A leucine flanked by a proline and an asparagine stands out in a loop near the C terminus of the target, a putative endoribonuclease L-PSP from Bacillota. It belongs to a site made almost entirely of loops.

Target sequence: MSIQRIISDKLPKAVGPYSHASYVNGWLYASGQLPIDPVSGNMPATIGDQTHQVFANLKALLAEKGMTFDHVVKTTVFLNDISDFATVNGVYGQYFSQEHYPARSAFQVGKLPLNAGIEIELVAYKEEA

The binder is an antibody Fv, with this starting sequence: VH: QVQLQESGPGLVKPSETLSLTCTVSGFSIKDYNVHWVRQAPGKGLEWLGVIYAEGDTFYNTPFTSRLTISVDTSKNQFSLKLSSVTAADTAVYYCARLSLFEDSHWGQGTLVTVSS VL: EIVLTQSPDFQSVTPKEKVTITCRASQSVMNFLHWYQQKPDQSPKLLIKHASELESGIPSRFSGSGSGTDFTLTINSLEAEDAATYYCQQFDSLPWTFGQGTKLEIK

Backbone model:
Amino acid sequence: MSIQRIISDKLPKAVGPYSHASYVNGWLYASGQLPIDPVSGNMPATIGDQTHQVFANLKALLAEKGMTFDHVVKTTVFLNDISDFATVNGVYGQYFSQEHYPARSAFQVGKLPLNAGIEIELVAYKEEA
Amino acid sequence: QVQLQESGPGLVKPSETLSLTCTVSGFSIKDYNVHWVRQAPGKGLEWLGVIYAEGDTFYNTPFTSRLTISVDTSKNQFSLKLSSVTAADTAVYYCARLSLFEDSHWGQGTLVTVSS
Amino acid sequence: EIVLTQSPDFQSVTPKEKVTITCRASQSVMNFLHWYQQKPDQSPKLLIKHASELESGIPSRFSGSGSGTDFTLTINSLEAEDAATYYCQQFDSLPWTFGQGTKLEIK
């Protein structure tokens, strides 16, 4: 049994000592995703558009192991400003079915890298064949 | 290849509006943010603001009441307007495609002089 | 707003010398800092990305180091063509800001 480190060319370039995810025995532990477009290298201006971009990046990461958002066990939502929670929550709900809402923590942090408004990490599981 | 080119009047009278155009090629105007930067003669670089690919703007604090950055998608152009100019606004003005991870692309700059 | 303070403002240097330019940020920008070179009548040219990553096509005599609040640009063996003004620029937070610049001249 060994831990696979996942680095994907479909995600924003890792500019530090981390992998995009670690994978072991059907479990995927994703690094927190910032709202950066991997093609342009830009961050959207509004918190709603940033949240959509984060989910686009998480989707690409999950796809590296054939996973979807239905495989997500836990999310952690880091907010630059807790007053954005209602807007973020509205976008967030679009990516999960009610029957498969993952466990979640959400809270305000002191500061996110690049002064982003949001960062989301997740843990996902898919049974190996 | 990515190119940006500034154009507009080189001389503007005090109290009038400075108006510049940035014409771009080699990339989709819908996918990238564009920044404006100026440099007064003999001085350093001053960041003015950004227009995001989705159309939102952010202006540097000293310019929030005077600066307008906009886009014309039909002409593949960005515009900068600075109202109520004074001699302190004399500078070379650059438009630039600056990203967090890719190379930076700058226009050649255009000098605007504010003088009677 | 994050203020970047460069040192020195001006330096007259001899070819083949090692040159060090510093940039201090008023608060941490992690490694979200670029170095630009600007020659007279030219637009700025990106030299160093993310504090330490050499841009493609830039000579290996240029290097960058630092993180957080203290950053250094080093020219290991100065050449005459390196006479220019050098700027640090942070992109961690809006508004983006530049240092005041460091002008290098050849003796």

Nothing here is measured experimentally: both structures and outcomes come from computational prediction. Numbering is sequential along each chain, and binder residues are marked VH or VL. Each variant is compared with the working design, the best one so far.

The first variant carries VH Y52R, in CDR-H2. The starting design cannot be placed reliably on the target, so the tyrosine has no assignable partners. The modelled interface deteriorates, and tyrosine stays. The variant's placement is also uncertain, leaving no contacts to explain the difference.

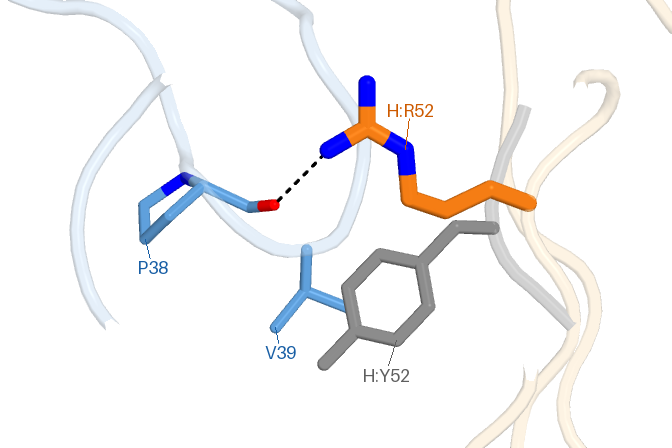
VH Y52R near target Pro38 and Val39, with the old binder laid onto the new pose, the old side chain gray, the new one orange and target residues blue. Only one of the repeated predictions is pictured each time, with dashes for its possible hydrogen bonds; the text follows the consensus of the predictions, so the two can differ.

VH E102Y replaces a CDR-H3 glutamate whose contacts are likewise undefined. This variant is predicted to bind far more tightly and becomes the working design. The Fv now takes a definite position, with the tyrosine lying against target Pro38, Ser40 and Gly41 and hydrogen-bonding to the Pro38 backbone. A broad ring with a hydroxyl probably suits this uncharged loop better than a carboxylate, which is costly to remove from water.

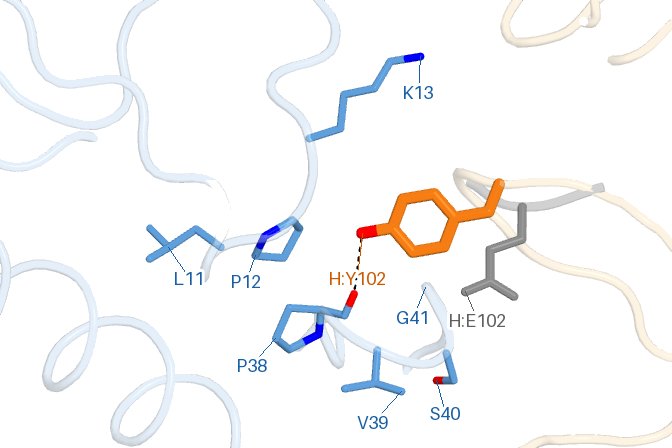
VH E102Y with target Lys13, Pro38, Ser40 and Gly41.

In the new working design, VH Tyr52 rests on target Pro44 and Ala45, and VH Y52D exchanges it for a short acid. The substitution is predicted to destabilize the complex greatly and is dropped. No dependable arrangement remains, plausibly because aspartate cannot cover this small nonpolar patch.

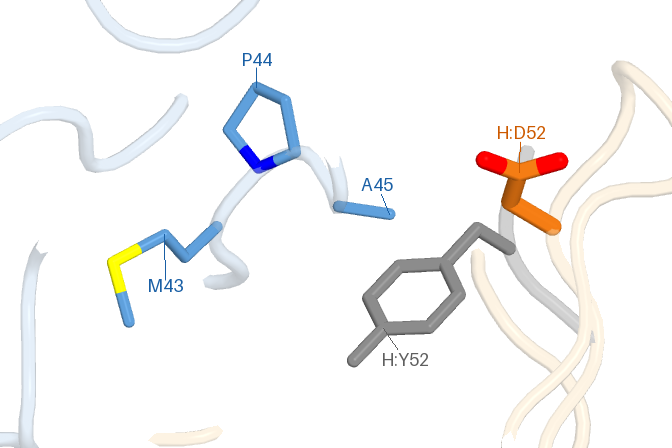
VH Y52D, laid onto the earlier design's pose, beside target Met43, Pro44 and Ala45.

VL M30F alters a CDR-L1 methionine that touches target Pro113. Predicted binding is essentially unchanged, so methionine remains. Phenylalanine meets the same proline and also reaches target Lys111, which suggests that either hydrophobic side chain suffices and the extra contact adds little.

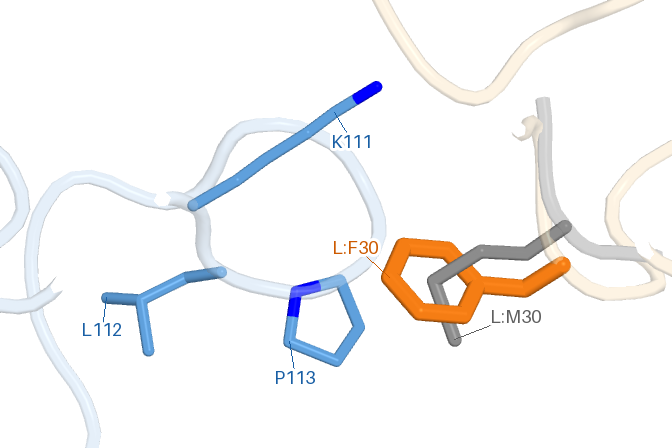
VL M30F with target Lys111, Leu112 and Pro113.

VH L100N puts an amide in place of a CDR-H3 leucine that contacts target Asn42 and Leu114 while its backbone hydrogen-bonds to target Gly41 and Asn42. The modelled interface deteriorates sharply, and leucine is retained. The variant has no reliable placement. Since asparagine is similar in size and offers the same backbone groups, the likely cause is the loss of nonpolar surface between two target loops.

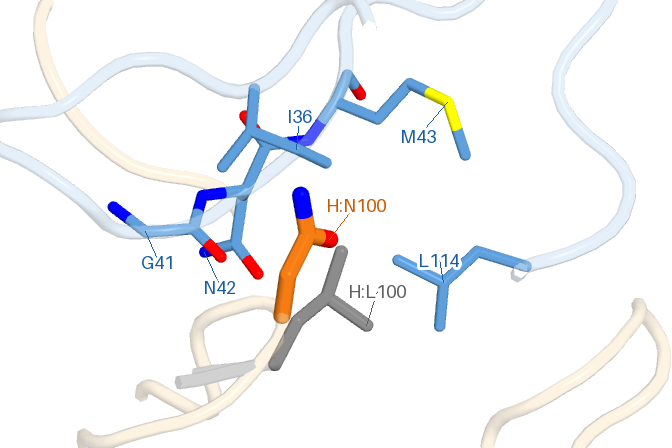
VH L100N, laid onto the earlier design's pose, among target Ile36, Gly41, Asn42 and Leu114.

VH D31K reverses the charge of a CDR-H1 residue that only grazes target Ser40. Tighter binding is predicted, and the lysine joins the working design. It too merely brushes that serine, so direct contacts do not account for the gain. A longer-range electrostatic effect is possible.

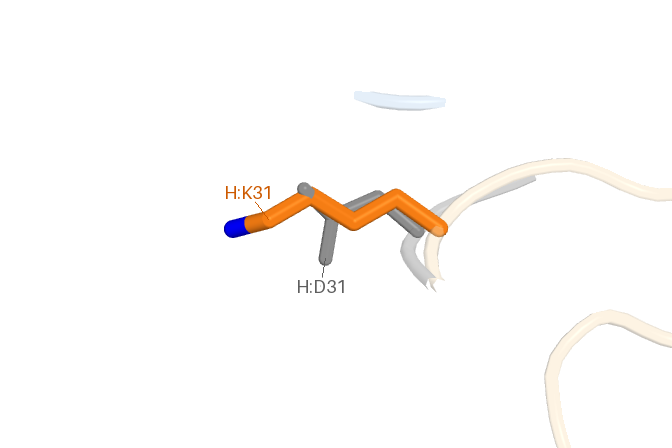
VH D31K, with no target residue close enough to be drawn.

VL F32M substitutes a flexible chain for a CDR-L1 ring that covers target Pro113 and Leu114. The variant is predicted to bind more weakly and is set aside. Methionine keeps the leucine contact but loses the proline, suggesting that the breadth of the ring is needed to span both.

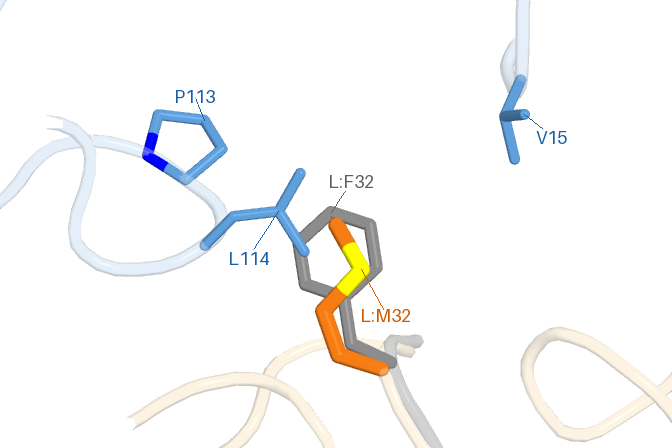
VL F32M with target Val15, Pro113 and Leu114.

VH Y52N introduces a small neutral residue where tyrosine meets target Pro44 and Ala45. The modelled interface deteriorates markedly, so tyrosine is kept. Asparagine makes no lasting target contact, and VH Glu54 loses its hydrogen bond to the target Ala45 backbone. New contacts from VH Lys31, VH Leu100 and VL Ser93, to target Ser40, Gly41 and Asn115 respectively, do not compensate. With basic, acidic and neutral replacements all faring worse, the ring itself appears to matter.

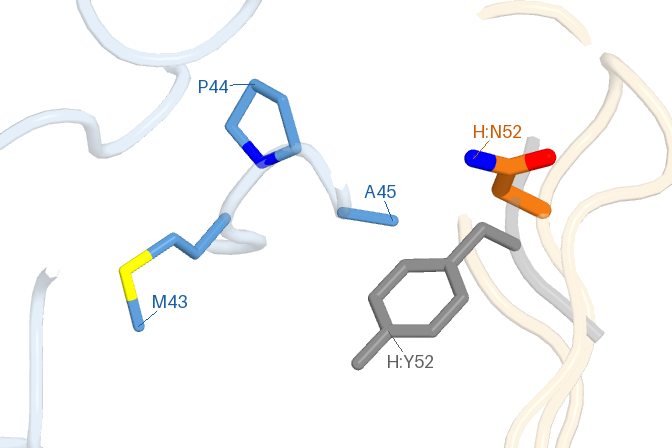
VH Y52N with target Met43, Pro44 and Ala45.

VL F32V trades the ring over target Pro113 and Leu114 for a short, branched side chain. It is predicted to destabilize the complex severely and is not adopted. Valine, like methionine, reaches only the leucine. In addition, VH Leu100 loses contact with target Leu114, and VL Asp92 loses its hydrogen bond to that residue's backbone. This wider disturbance may explain why valine costs more than methionine.

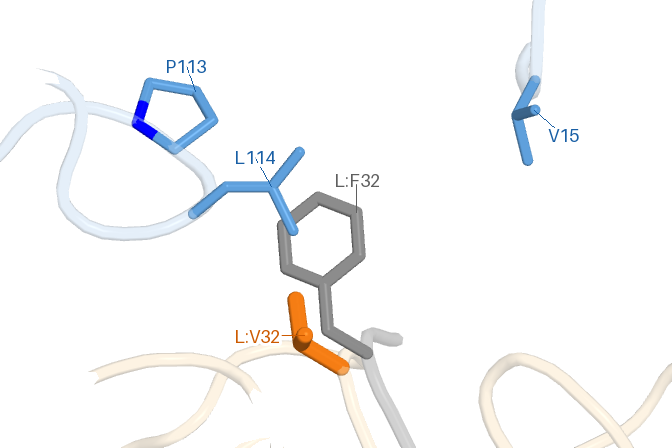
VL F32V with target Val15, Pro113 and Leu114.

VL Q27E places a negative charge on a CDR-L1 position in marginal contact with target Lys111. The modelled interface holds level, and glutamine stays. Glutamate finds no steady partner, probably because opposite charges at the rim can remain solvated instead of pairing.

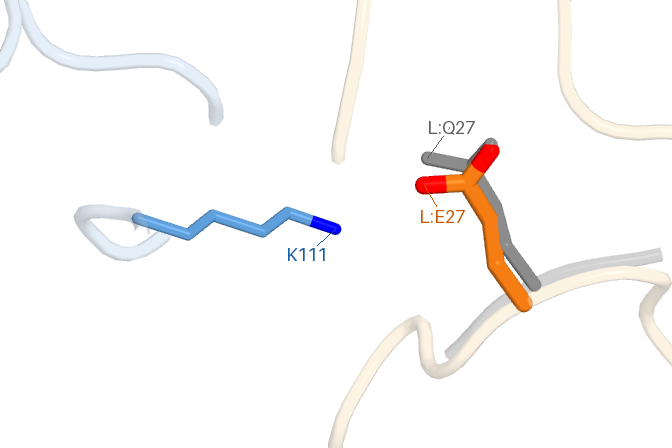
VL Q27E near target Lys111.

VL D92N neutralizes a CDR-L3 aspartate that forms a salt bridge with target Lys111, a hydrogen bond to the target Leu114 backbone and a main-chain hydrogen bond with target Asn115. Predicted binding weakens, and aspartate is retained. Asparagine preserves the hydrogen bonds but not the salt bridge, while VH Phe101 picks up a contact with target Lys13. The missing charge pair is the likeliest cause.

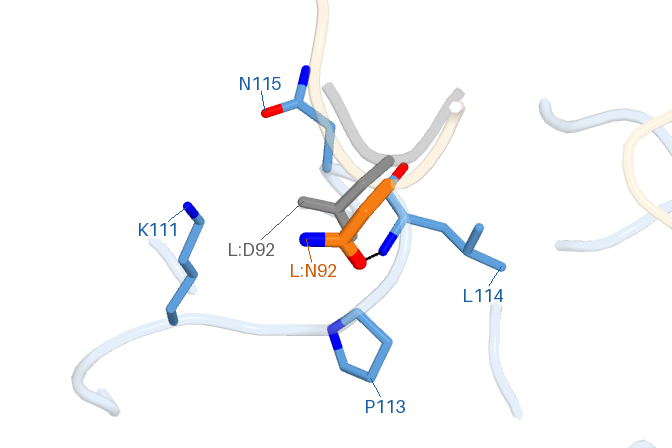
VL D92N with target Lys111, Pro113, Leu114 and Asn115.

VH E54W replaces a CDR-H2 glutamate that leans on target Pro44 and hydrogen-bonds to the target Ala45 backbone, though it lies near the like charge of target Asp49. The variant is predicted to bind far more weakly and is discarded. Its position on the target becomes uncertain. Any relief from repulsion is presumably outweighed by the bulk of the indole or the loss of the hydrogen-bond acceptor.

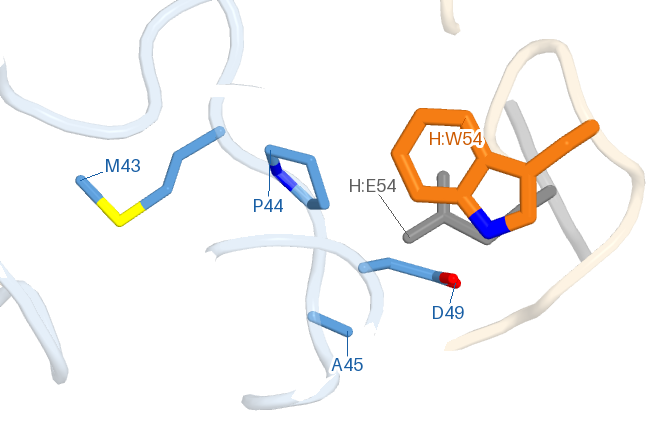
VH E54W, laid onto the earlier design's pose, beside target Pro44, Ala45 and Asp49.

VH F101L trims a CDR-H3 side chain that touches target Val15, Ile36 and Leu114. The modelled interface improves, and the substitution is carried forward. Leucine keeps target Ile36 and exchanges the other partners for Pro12 and Gly41, while neighbouring VH Tyr102 gains contact with target Lys13. The smaller side chain may let CDR-H3 settle more closely against these loops.

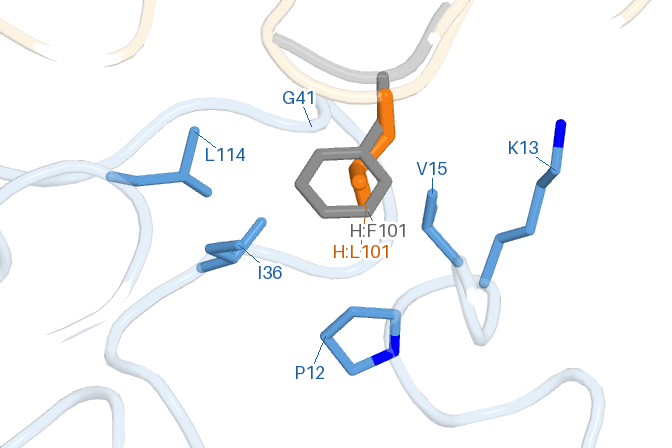
VH F101L among target Pro12, Lys13, Val15, Ile36, Gly41 and Leu114.

VL H50Y enlarges a CDR-L2 ring that sits against target Val15. The change is predicted to destabilize the complex, so histidine remains. Tyrosine still meets the valine, and VH Leu101 gains a main-chain hydrogen bond with target Gly41, but VL Asp92 loses its bond to the target Leu114 backbone. The larger ring may shift the Fv at the expense of CDR-L3.

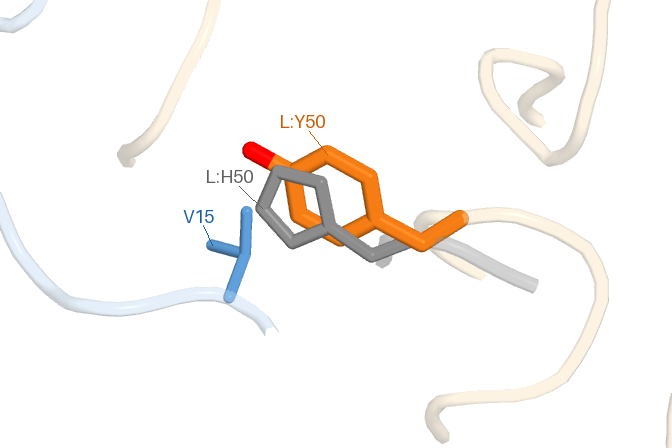
VL H50Y beside target Val15.

VH Y102A removes the ring that contacts target Lys13, Pro38, Ser40 and Gly41, along with its hydrogen bond to the Pro38 backbone. Weaker binding is predicted, and the working design keeps tyrosine. Alanine has no persistent partner, and VH Ser99 loses its hydrogen bonds to the backbone of target Ser40 and Gly41. New contacts by VH Ser99, VH Leu100 and VL Ser28 do not make up the loss, nor does the separation of VL Lys49 from target Lys13. The tyrosine seems both to cover the loop and to hold nearby polar groups in register.

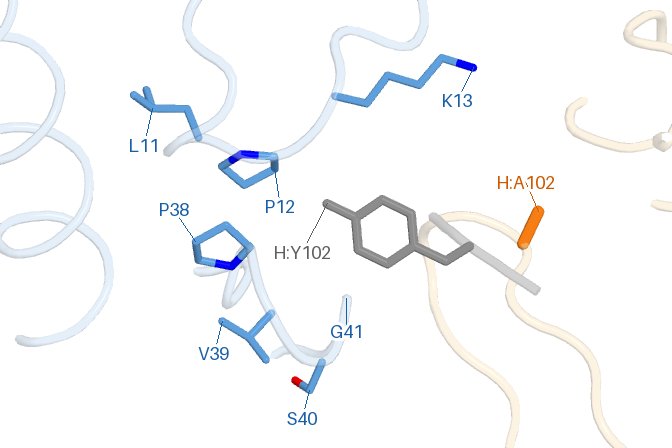
VH Y102A with target Lys13, Pro38, Ser40 and Gly41.

VL F91I changes a CDR-L3 phenylalanine lying against target Leu114. The predicted stability of the complex is about the same, and phenylalanine stays. Isoleucine scarcely reaches the leucine, and VL Asp92 loses its hydrogen bond to that residue's backbone. The contacts do not explain this tolerance, but it cautions against blaming that bond alone for the VL F32V and VL H50Y outcomes.

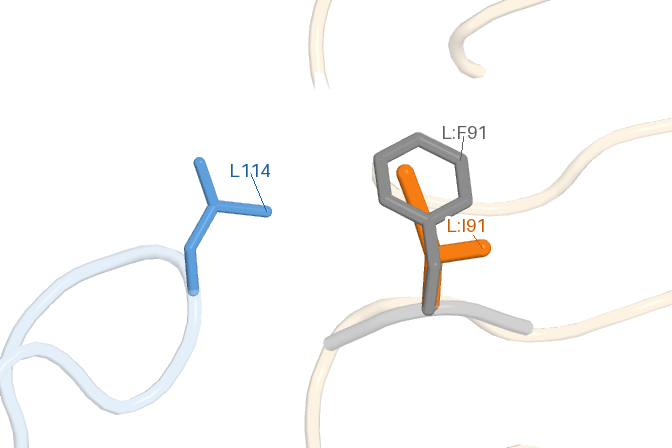
VL F91I beside target Leu114.

The best design overall carries VH D31K/F101L/E102Y with VL unchanged. Its interface is modelled with confidence, and it is predicted to bind far more tightly than the starting Fv.

Final sequence: VH: QVQLQESGPGLVKPSETLSLTCTVSGFSIKKYNVHWVRQAPGKGLEWLGVIYAEGDTFYNTPFTSRLTISVDTSKNQFSLKLSSVTAADTAVYYCARLSLLYDSHWGQGTLVTVSS VL: EIVLTQSPDFQSVTPKEKVTITCRASQSVMNFLHWYQQKPDQSPKLLIKHASELESGIPSRFSGSGSGTDFTLTINSLEAEDAATYYCQQFDSLPWTFGQGTKLEIK

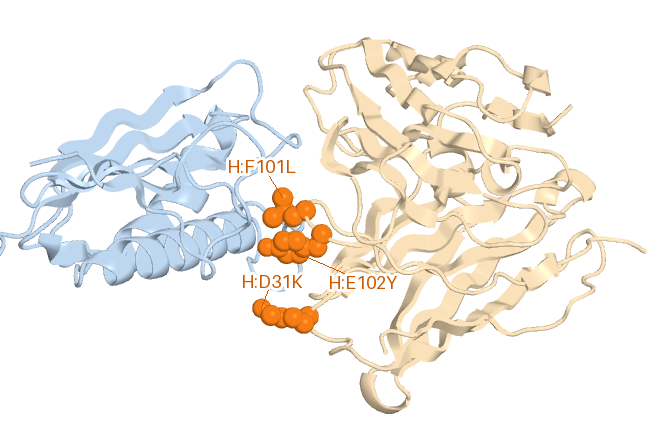
The whole final complex, with the target pale blue, the binder pale orange and side chains that differ from the start as orange spheres.

The predictions favor a binder that lays rings and aliphatic side chains over this target's loops while hydrogen-bonding to their exposed backbone. In CDR-H3, that means VH Leu100 between target Asn42 and Leu114, leucine rather than phenylalanine at VH 101, and VH Tyr102 along target Pro38 to Gly41. On either side, they favor VH Tyr52 and Glu54 at target Pro44 and Ala45, and VL Phe32 across target Pro113 and Leu114. The preferred charges include VL Asp92, paired with target Lys111, and lysine over aspartate at VH 31, for reasons the contacts leave open.

VL 27, 30 and 91 tolerate the substitutions tried but gain nothing from them. The predictions argue against removing the rings at VH 52, VH 102 or VL 32, making VH 100 polar, neutralizing VL 92, or placing a bulkier aromatic residue at VH 54 or VL 50.